# Fitting a minibinder to an ASCH domain

How can one small protein satisfy both exposed backbone, which needs hydrogen-bond partners, and hydrophobic side chains bordered by charges? This site, on an ASCH domain-containing protein from Dysgonomonas, poses that problem to a 70-residue binder with a strand and a helix at the interface.

Target sequence: MILNFSKKFPWGENTDFVDKIDDKIKVHSIREDKSDRWKPGKLIHLTTGSRTKYYDCFNELDCISVQSIEIKEIDEFDSKHGWIHRVQIKHKAGWVDEFVRVFNVIVDGRILCTSEIVKLARNDGFDSTHDFFRWFNGNYTGKIIHWTDLRY

Starting binder: MEIEIKRSSNKGKRNYELIARNDDDDDDGIEVRVEFGLPSDVSDEEARRFLEYVIRLLIEALERVKKERQ

Structure prediction before any mutation:
């Protein structure tokens, strides 16, 4: 089965996913899998430049395991137990209101805590949770395709 | 990084600020804050869950500022 990796984020920065996979920093990939095609034991062809003349298969790894993942944006906290007045950044002229998108991450039906989300984003090759959530950019349902024995 | 929590009594309610500062000597004083409130009768479990959400807002704001200045 083929996993193709983009060399650039939509915002123009290099992903460095090839190097991160080679350096064992990126140890899984997150993909849609509505047909449940990903199974333990599948051979993964890790590629760049799919459907172009620059196609390159830079690695082959085994799928060790699969987990379900859901990312759900929180427009407001729906708990009756608190409220947010504002989120602000300090500039030279004072505090400025900021709009921040926040997401729950659910793996195999379990809502991850903050430290688990930080680890998941790093293990998927993102330098920050900001980049991770910016990449998925909203609600998402898919699979974590593991090529190590890591599980959440 | 320094994290500070302040309790406000201006409205006679449980109002709080959580402030994150990147005060490493080689950084230009990135400061972000979340102002939030809790009901007076909130349980510890409920407060903890809401505080985790507040921390998520703070982290995302901080990471955005770091990205924009890089």
């Amino acid at each position: 089965m083929i996993l193709n990796f983009s060399k650039k984020f939509p915002w123009g920065e290099n992903t460095d996913f090839v190097d991160k996979i080679d350096d064992k920093i990126k140890v899984h990939s997150i993909r849609e899998d509505k047909s449940d095609r990903w199974k333990p034991g599948k051979l993964i062809h890790l590629t760049t430049g799919s459907r172009t003349k620059y196609y390159d298969c830079f690695n082959e790894l085994d799928c060790i395991s699969v987990q379900s993942i859901e990312i759900k944006e929180i427009d407001e906290f729906d708990s009756k137990h608190g409220w947010i007045h504002r989120v602000q950044i300090k500039h030279k002229a004072g505090w400025v209101d900021e709009f921040v998108r926040v997401f729950n991450v659910i793996v195999d039906g379990r809502i991850l805590c903050t430290s688990e989300i930080v680890k998941l984003a790093r293990n998927d090759g993102f330098d920050s949770t900001h980049d991770f959530f910016r990449w998925f950019n909203g609600n998402y349902t898919g699979k974590i395709i593991h090529w190590t024995d890591l599980r959440y | 990084m320094e994290i500070e929590i302040k309790r406000s009594s201006n409205k006679g309610k449980r109002n709080y600020e959580l402030i994150a500062r990147n005060d490493d000597d080689d950084d230009d004083g990135i400061e972000v804050r979340v102002e939030f409130g809790l009901p007076s009768d909130v349980s510890d479990e409920e407060a903890r869950r809401f505080l985790e959400y507040v921390i998520r807002l703070l982290i995302e704001a901080l990471e955005r500022v770091k990205k924009e200045r890089q």

Every structure and outcome here is a computational prediction, not a laboratory measurement. Each mutant carries substitutions in the template, the best binder so far.

## Mutant 1

Q: What does Phe50 to Ile do in the binder's helix?

A: Computed binding falls sharply. Phe50 lies against target Phe77, Gly82, Trp83 and Ile84, whereas the mutant cannot be placed reliably. The flat ring may suit this aromatic patch in this template.

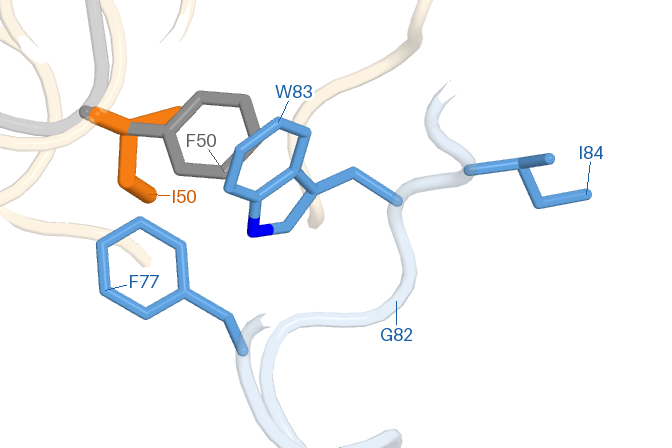
Phe50 to Ile beside target Phe77, Gly82, Trp83 and Ile84, with the old side chain gray, the new orange and target residues blue. Throughout, dashed lines are the polar contacts of just the one model drawn; a bond that most other predictions lack is treated as absent in the text.

## Mutant 2

Q: How does the helix take Val65 to Thr?

A: The mutant is a better predicted binder and becomes the template. Both similarly shaped residues touch target Ile89, while binder Glu60 moves its hydrogen bond from target Thr129 to His130. Neither observation clearly explains the gain.

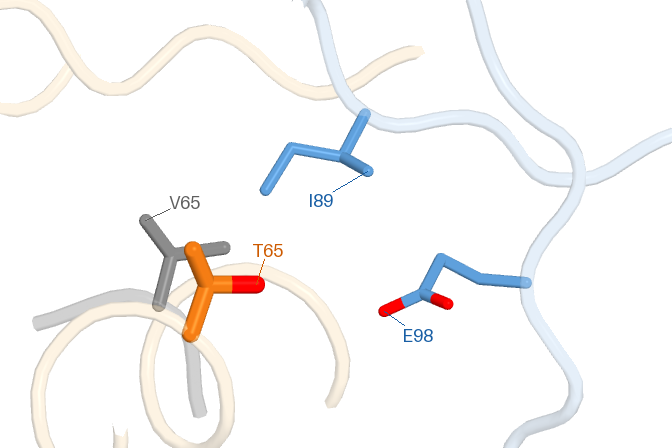
Val65 to Thr, with target Ile89 and Glu98.

## Mutant 3

Q: Does Glu31 to Gln, on the strand, matter?

A: Computed binding is essentially unchanged, so the template stays. Gln gives up the salt bridge to target Lys90 but keeps the backbone pairing and packing against Lys90 and Trp95. The charge appears dispensable.

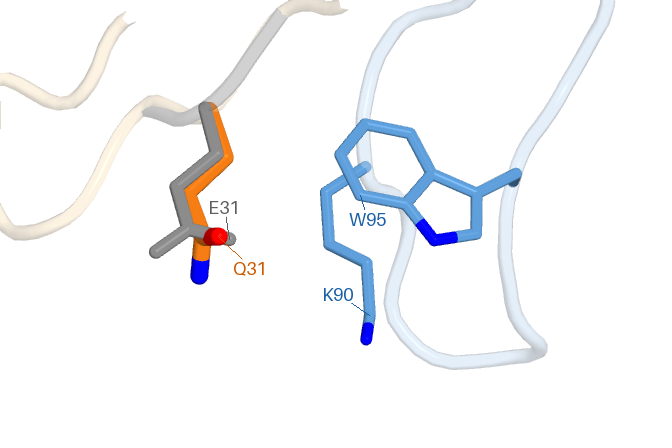
Glu31 to Gln, with target Lys90 and Trp95.

## Mutant 4

Q: What about Phe36 to Met on the strand, with Arg69 to Glu in the helix?

A: The pair is far inferior by the score. In the template, Phe36 meets target Ile84 and Arg69 grazes Ile89, Lys90 and His91. The mutant has no dependable pose, leaving the cause unresolved.

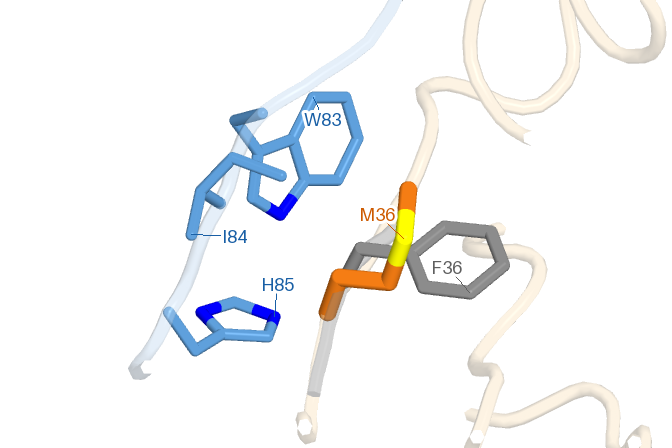
Phe36 to Met, overlaid on the earlier pose, with target Trp83, Ile84 and His85.

## Mutant 5

Q: How do Glu35 to Phe and Glu60 to Ser fare?

A: Together they are expected to reduce affinity greatly. Phe35 preserves strand pairing but loses the salt bridge to target Arg86. In the helix, little Ser60 gives up Glu's hydrogen bond to target His130 and its packing around Val100. Either loss could matter.

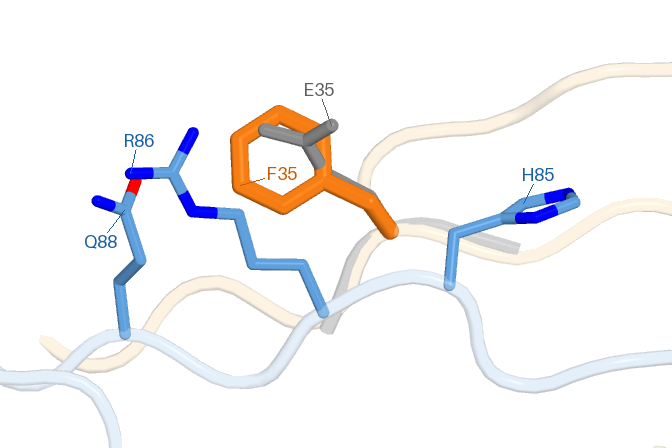
Glu35 to Phe, with target His85, Arg86 and Gln88.

## Mutant 6

Q: What follows from Glu52 to Asn and Tyr53 to Ile, neighbors in the helix?

A: Computed binding goes down. Asn52 loses Glu's hydrogen bonds to target Thr114. Ile53 still reaches target Ile74 and Phe77, but not Ile84 or Val102. Polar and hydrophobic contacts suffer together.

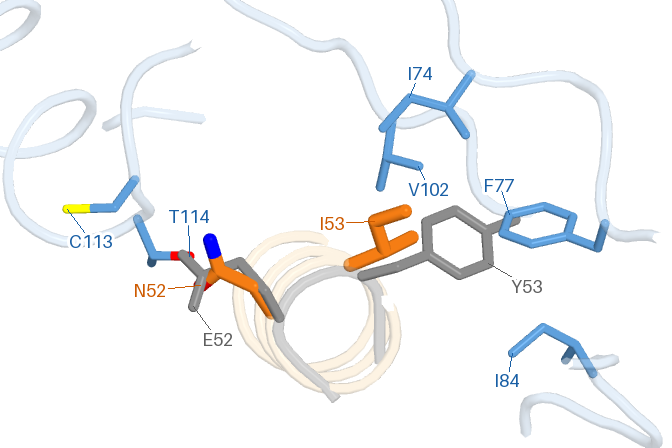
Tyr53 to Ile and Glu52 to Asn, with target Ile74, Phe77, Ile84, Val102, Cys113 and Thr114.

## Mutant 7

Q: And Phe50 to Ala?

A: This is a poorer predicted binder. Of the target patch that Phe covers, Ala touches only Trp83. Lost packing is a plausible cause, but size cannot be everything, since Ile fares worse in mutant 1.

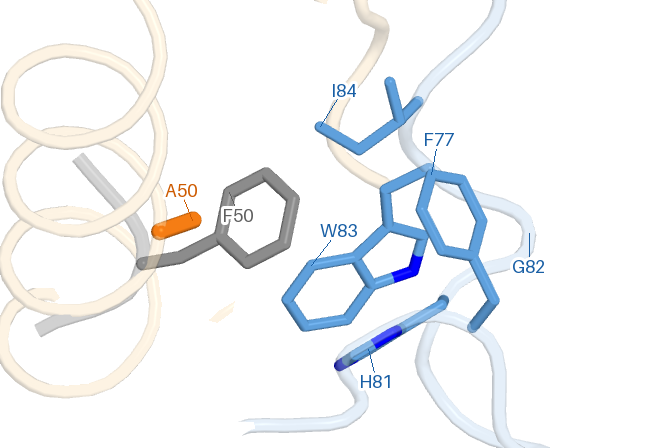
Phe50 to Ala, with target Phe77 and His81 through Ile84.

## Mutant 8

Q: What is the effect of Arg56 to Leu, midway along the helix?

A: It is expected to reduce affinity. Leu packs against target Thr114, Val118 and Thr129, but leaves Val102 and cannot donate Arg's hydrogen bond to the Phe103 backbone. That polar link probably counts.

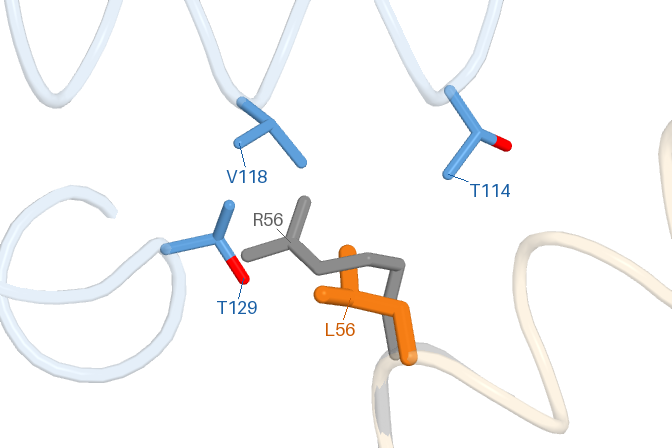
Arg56 to Leu, the old binder overlaid on the new pose, with target Thr114, Val118 and Thr129.

## Mutant 9

Q: What if Phe50 to Ile comes with Arg69 to Lys?

A: The mutant is a much poorer predicted binder. Ile50 retains only target Trp83, and Lys69 makes no lasting contact. Arg69 contributes little contact anyway, so mutant 1 points suspicion at position 50.

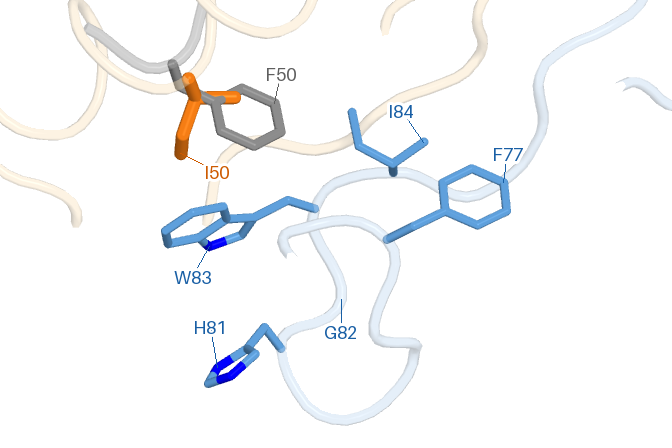
Phe50 to Ile, with target Phe77 and His81 through Ile84.

## Mutant 10

Q: How does the strand respond to Glu31 to Asp and Arg33 to Ile?

A: The result is inferior by the score. Backbone pairing survives, but shorter Asp31 loses its side-chain contacts with target Lys90 and Trp95, and Ile33 cannot make Arg's side-chain hydrogen bond to target Gln88. Reach may matter at both positions.

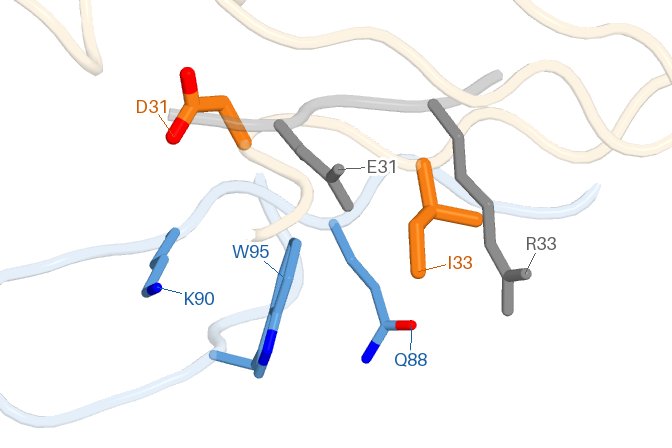
Arg33 to Ile and Glu31 to Asp, with target Gln88, Lys90 and Trp95.

## Mutant 11

Q: What does Glu52 to Asp bring?

A: Computed binding goes up, making this the template. Asp keeps the hydrogen bonds to target Thr114, adds one through its own backbone, and packs against Cys113 and Thr114. The shorter acid seemingly lets the helix sit closer.

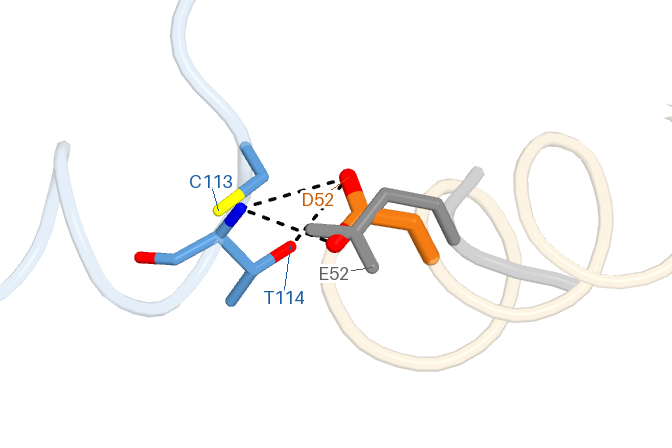
Glu52 to Asp, with target Cys113 and Thr114.

## Mutant 12

Q: How does Glu31 to Gln behave in this template?

A: Predicted affinity holds about level, and Glu stays. Again the salt bridge to target Lys90 disappears while packing against Lys90 and Trp95 persists, suggesting that length matters more than charge.

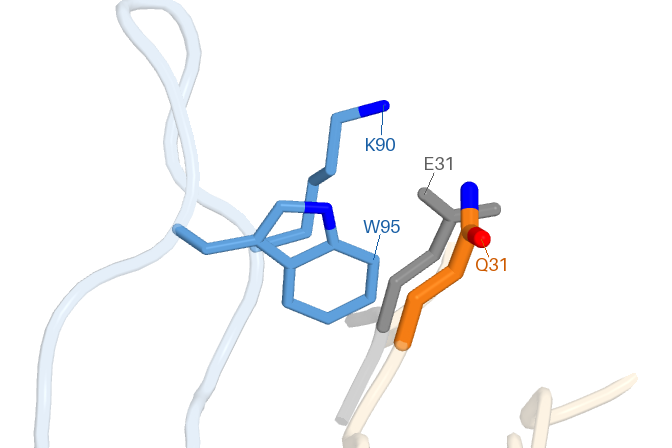
Glu31 to Gln, with target Lys90 and Trp95.

## Mutant 13

Q: What happens when Phe50 to Ile accompanies Glu60 to Val?

A: The pair is expected to enhance affinity, and both enter the template. Val60 gives up the hydrogen bond to target His130 but packs among Val100, Val102, Thr129, His130 and Phe133, a largely hydrophobic setting. Ile50 now reaches target Phe77, His81 and Trp83, although binder Glu35 loses its backbone pairing. Ile50's earlier showing makes Val60 the likelier contributor, but Val60 is never tested alone.

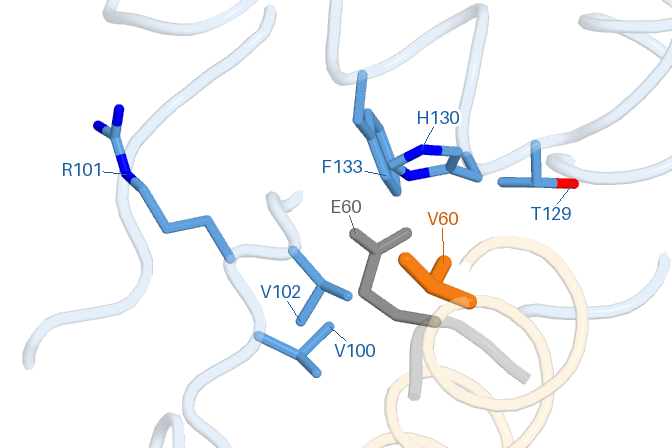
Glu60 to Val, with target Val100, Arg101, Val102, Thr129, His130 and Phe133.

## Mutant 14

Q: Where do Glu31 to Asp and Leu57 to Tyr lead?

A: Computed binding drops steeply. Asp31 again keeps only its backbone pairing. In the helix, Tyr57 gains target Phe77, Val100 and a hydrogen bond to Asp78, but leaves Val87, while binder Tyr53 loses target Ile84. The ring may crowd the interface, though Asp31 could share responsibility.

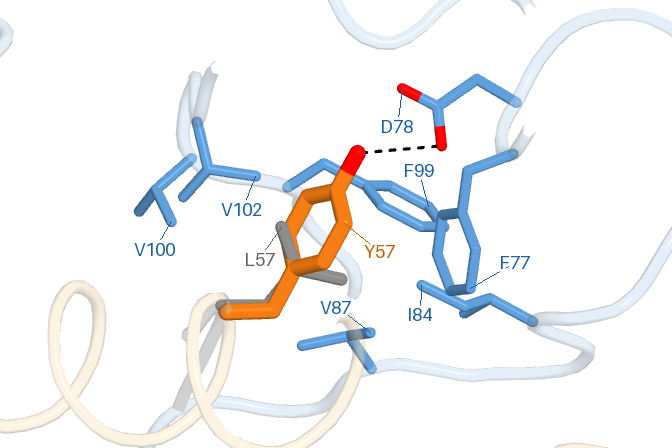
Leu57 to Tyr, with target Phe77, Asp78, Ile84, Val87, Phe99, Val100 and Val102.

## Mutant 15

Q: How about Ile59 to Tyr, also in the helix?

A: By the score, it is greatly inferior. Ile only brushes target Thr114 and Val118. Tyr packs against both and Thr129, but binder Asp52 loses much of its hold on target Cys113 and Thr114. The added bulk probably displaces the helix.

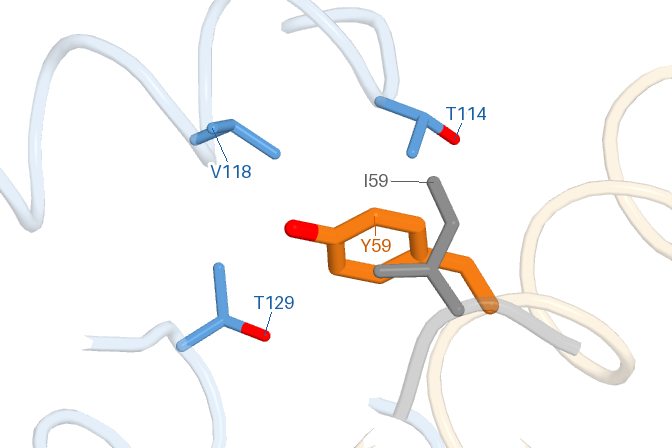
Ile59 to Tyr, with target Thr114, Val118 and Thr129.

## Mutant 16

Q: What comes of Asp52 to Arg with Lys67 to Met?

A: They yield a far poorer predicted binder. Long, positive Arg52 abandons target Cys113 and Thr114. Near the helix's end, neutral Met67 touches target Ser128 but forfeits Lys's salt bridges to Glu13 and Asp131. The two costs cannot be separated.

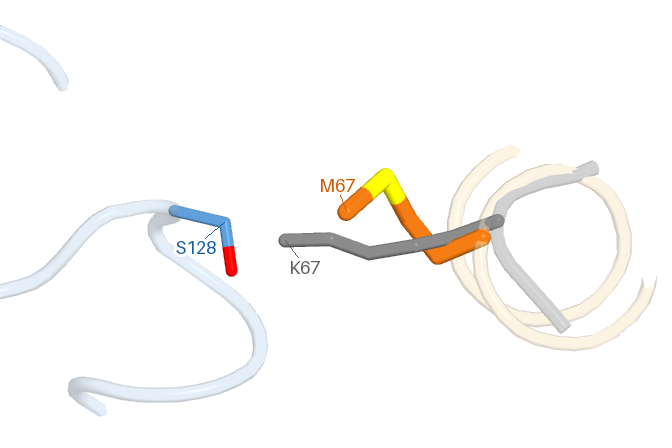
Lys67 to Met, the old binder overlaid on the new pose, with target Ser128.

## Mutant 17

Q: What do Ile55 to Leu and Ala61 to Met do in the helix?

A: Computed binding declines. Leu55 rests more fully on target Thr114, and Met61 extends beyond target Val87 to Glu98 and Val100. However, binder Phe36, Ile50 and Tyr53 each lose an aromatic partner, so the new packing may disturb the old.

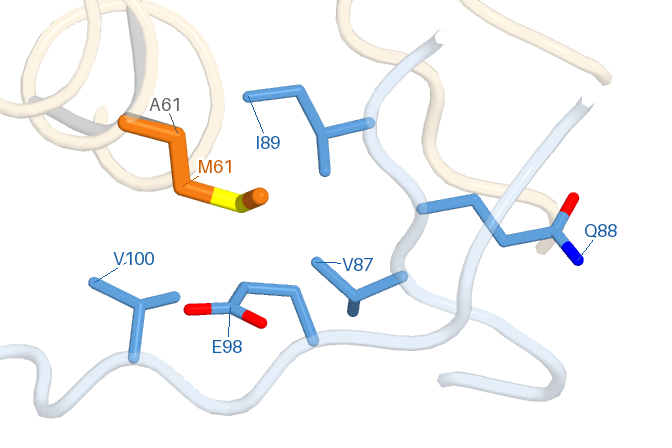
Ala61 to Met, with target Val87, Gln88, Ile89, Glu98 and Val100.

## What the target wants

Mutant 13 is the best design, a far better predicted binder than the start, with a confidently modelled interface. It carries Phe50 to Ile, Glu52 to Asp, Glu60 to Val and Val65 to Thr.

Final binder: MEIEIKRSSNKGKRNYELIARNDDDDDDGIEVRVEFGLPSDVSDEEARRILDYVIRLLIVALERTKKERQ

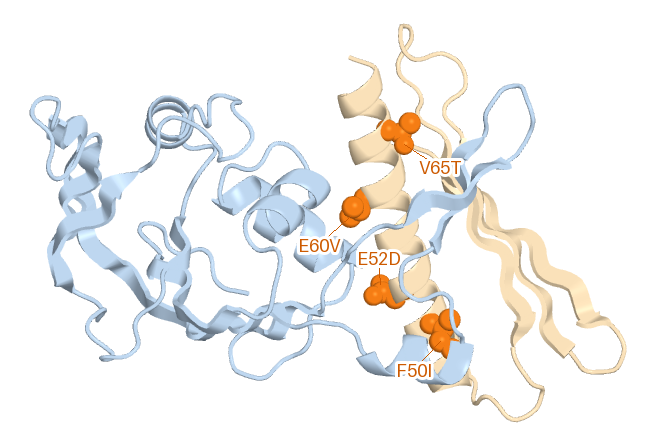
The final complex, target pale blue and binder pale orange, with changed side chains as orange spheres.

The predictions favor a binder strand whose positions 31 and 33 pair with target Lys90 and Gln88 and carry long polar side chains; Glu and Gln serve about equally at 31. In the helix, Tyr53, Leu57 and Val60 cover the target's hydrophobic surface around Ile84, Val100 and Val102. Position 50 depends on context: Ile fares well only alongside Val60.

Around that core, the favored polar residues are Asp52 at target Thr114 and Arg56 at the target Phe103 backbone. Binder Arg64 and Lys67 face target acids, and Thr65 helps for unclear reasons.

The predictions discourage Ala at 50, Leu at 56 and Tyr at 59. Paired substitutions also caution, less certainly, against Asp at 31, Asn or Arg at 52, and added bulk at 57 or 61. Extra contacts appear to be poor value when they displace existing ones.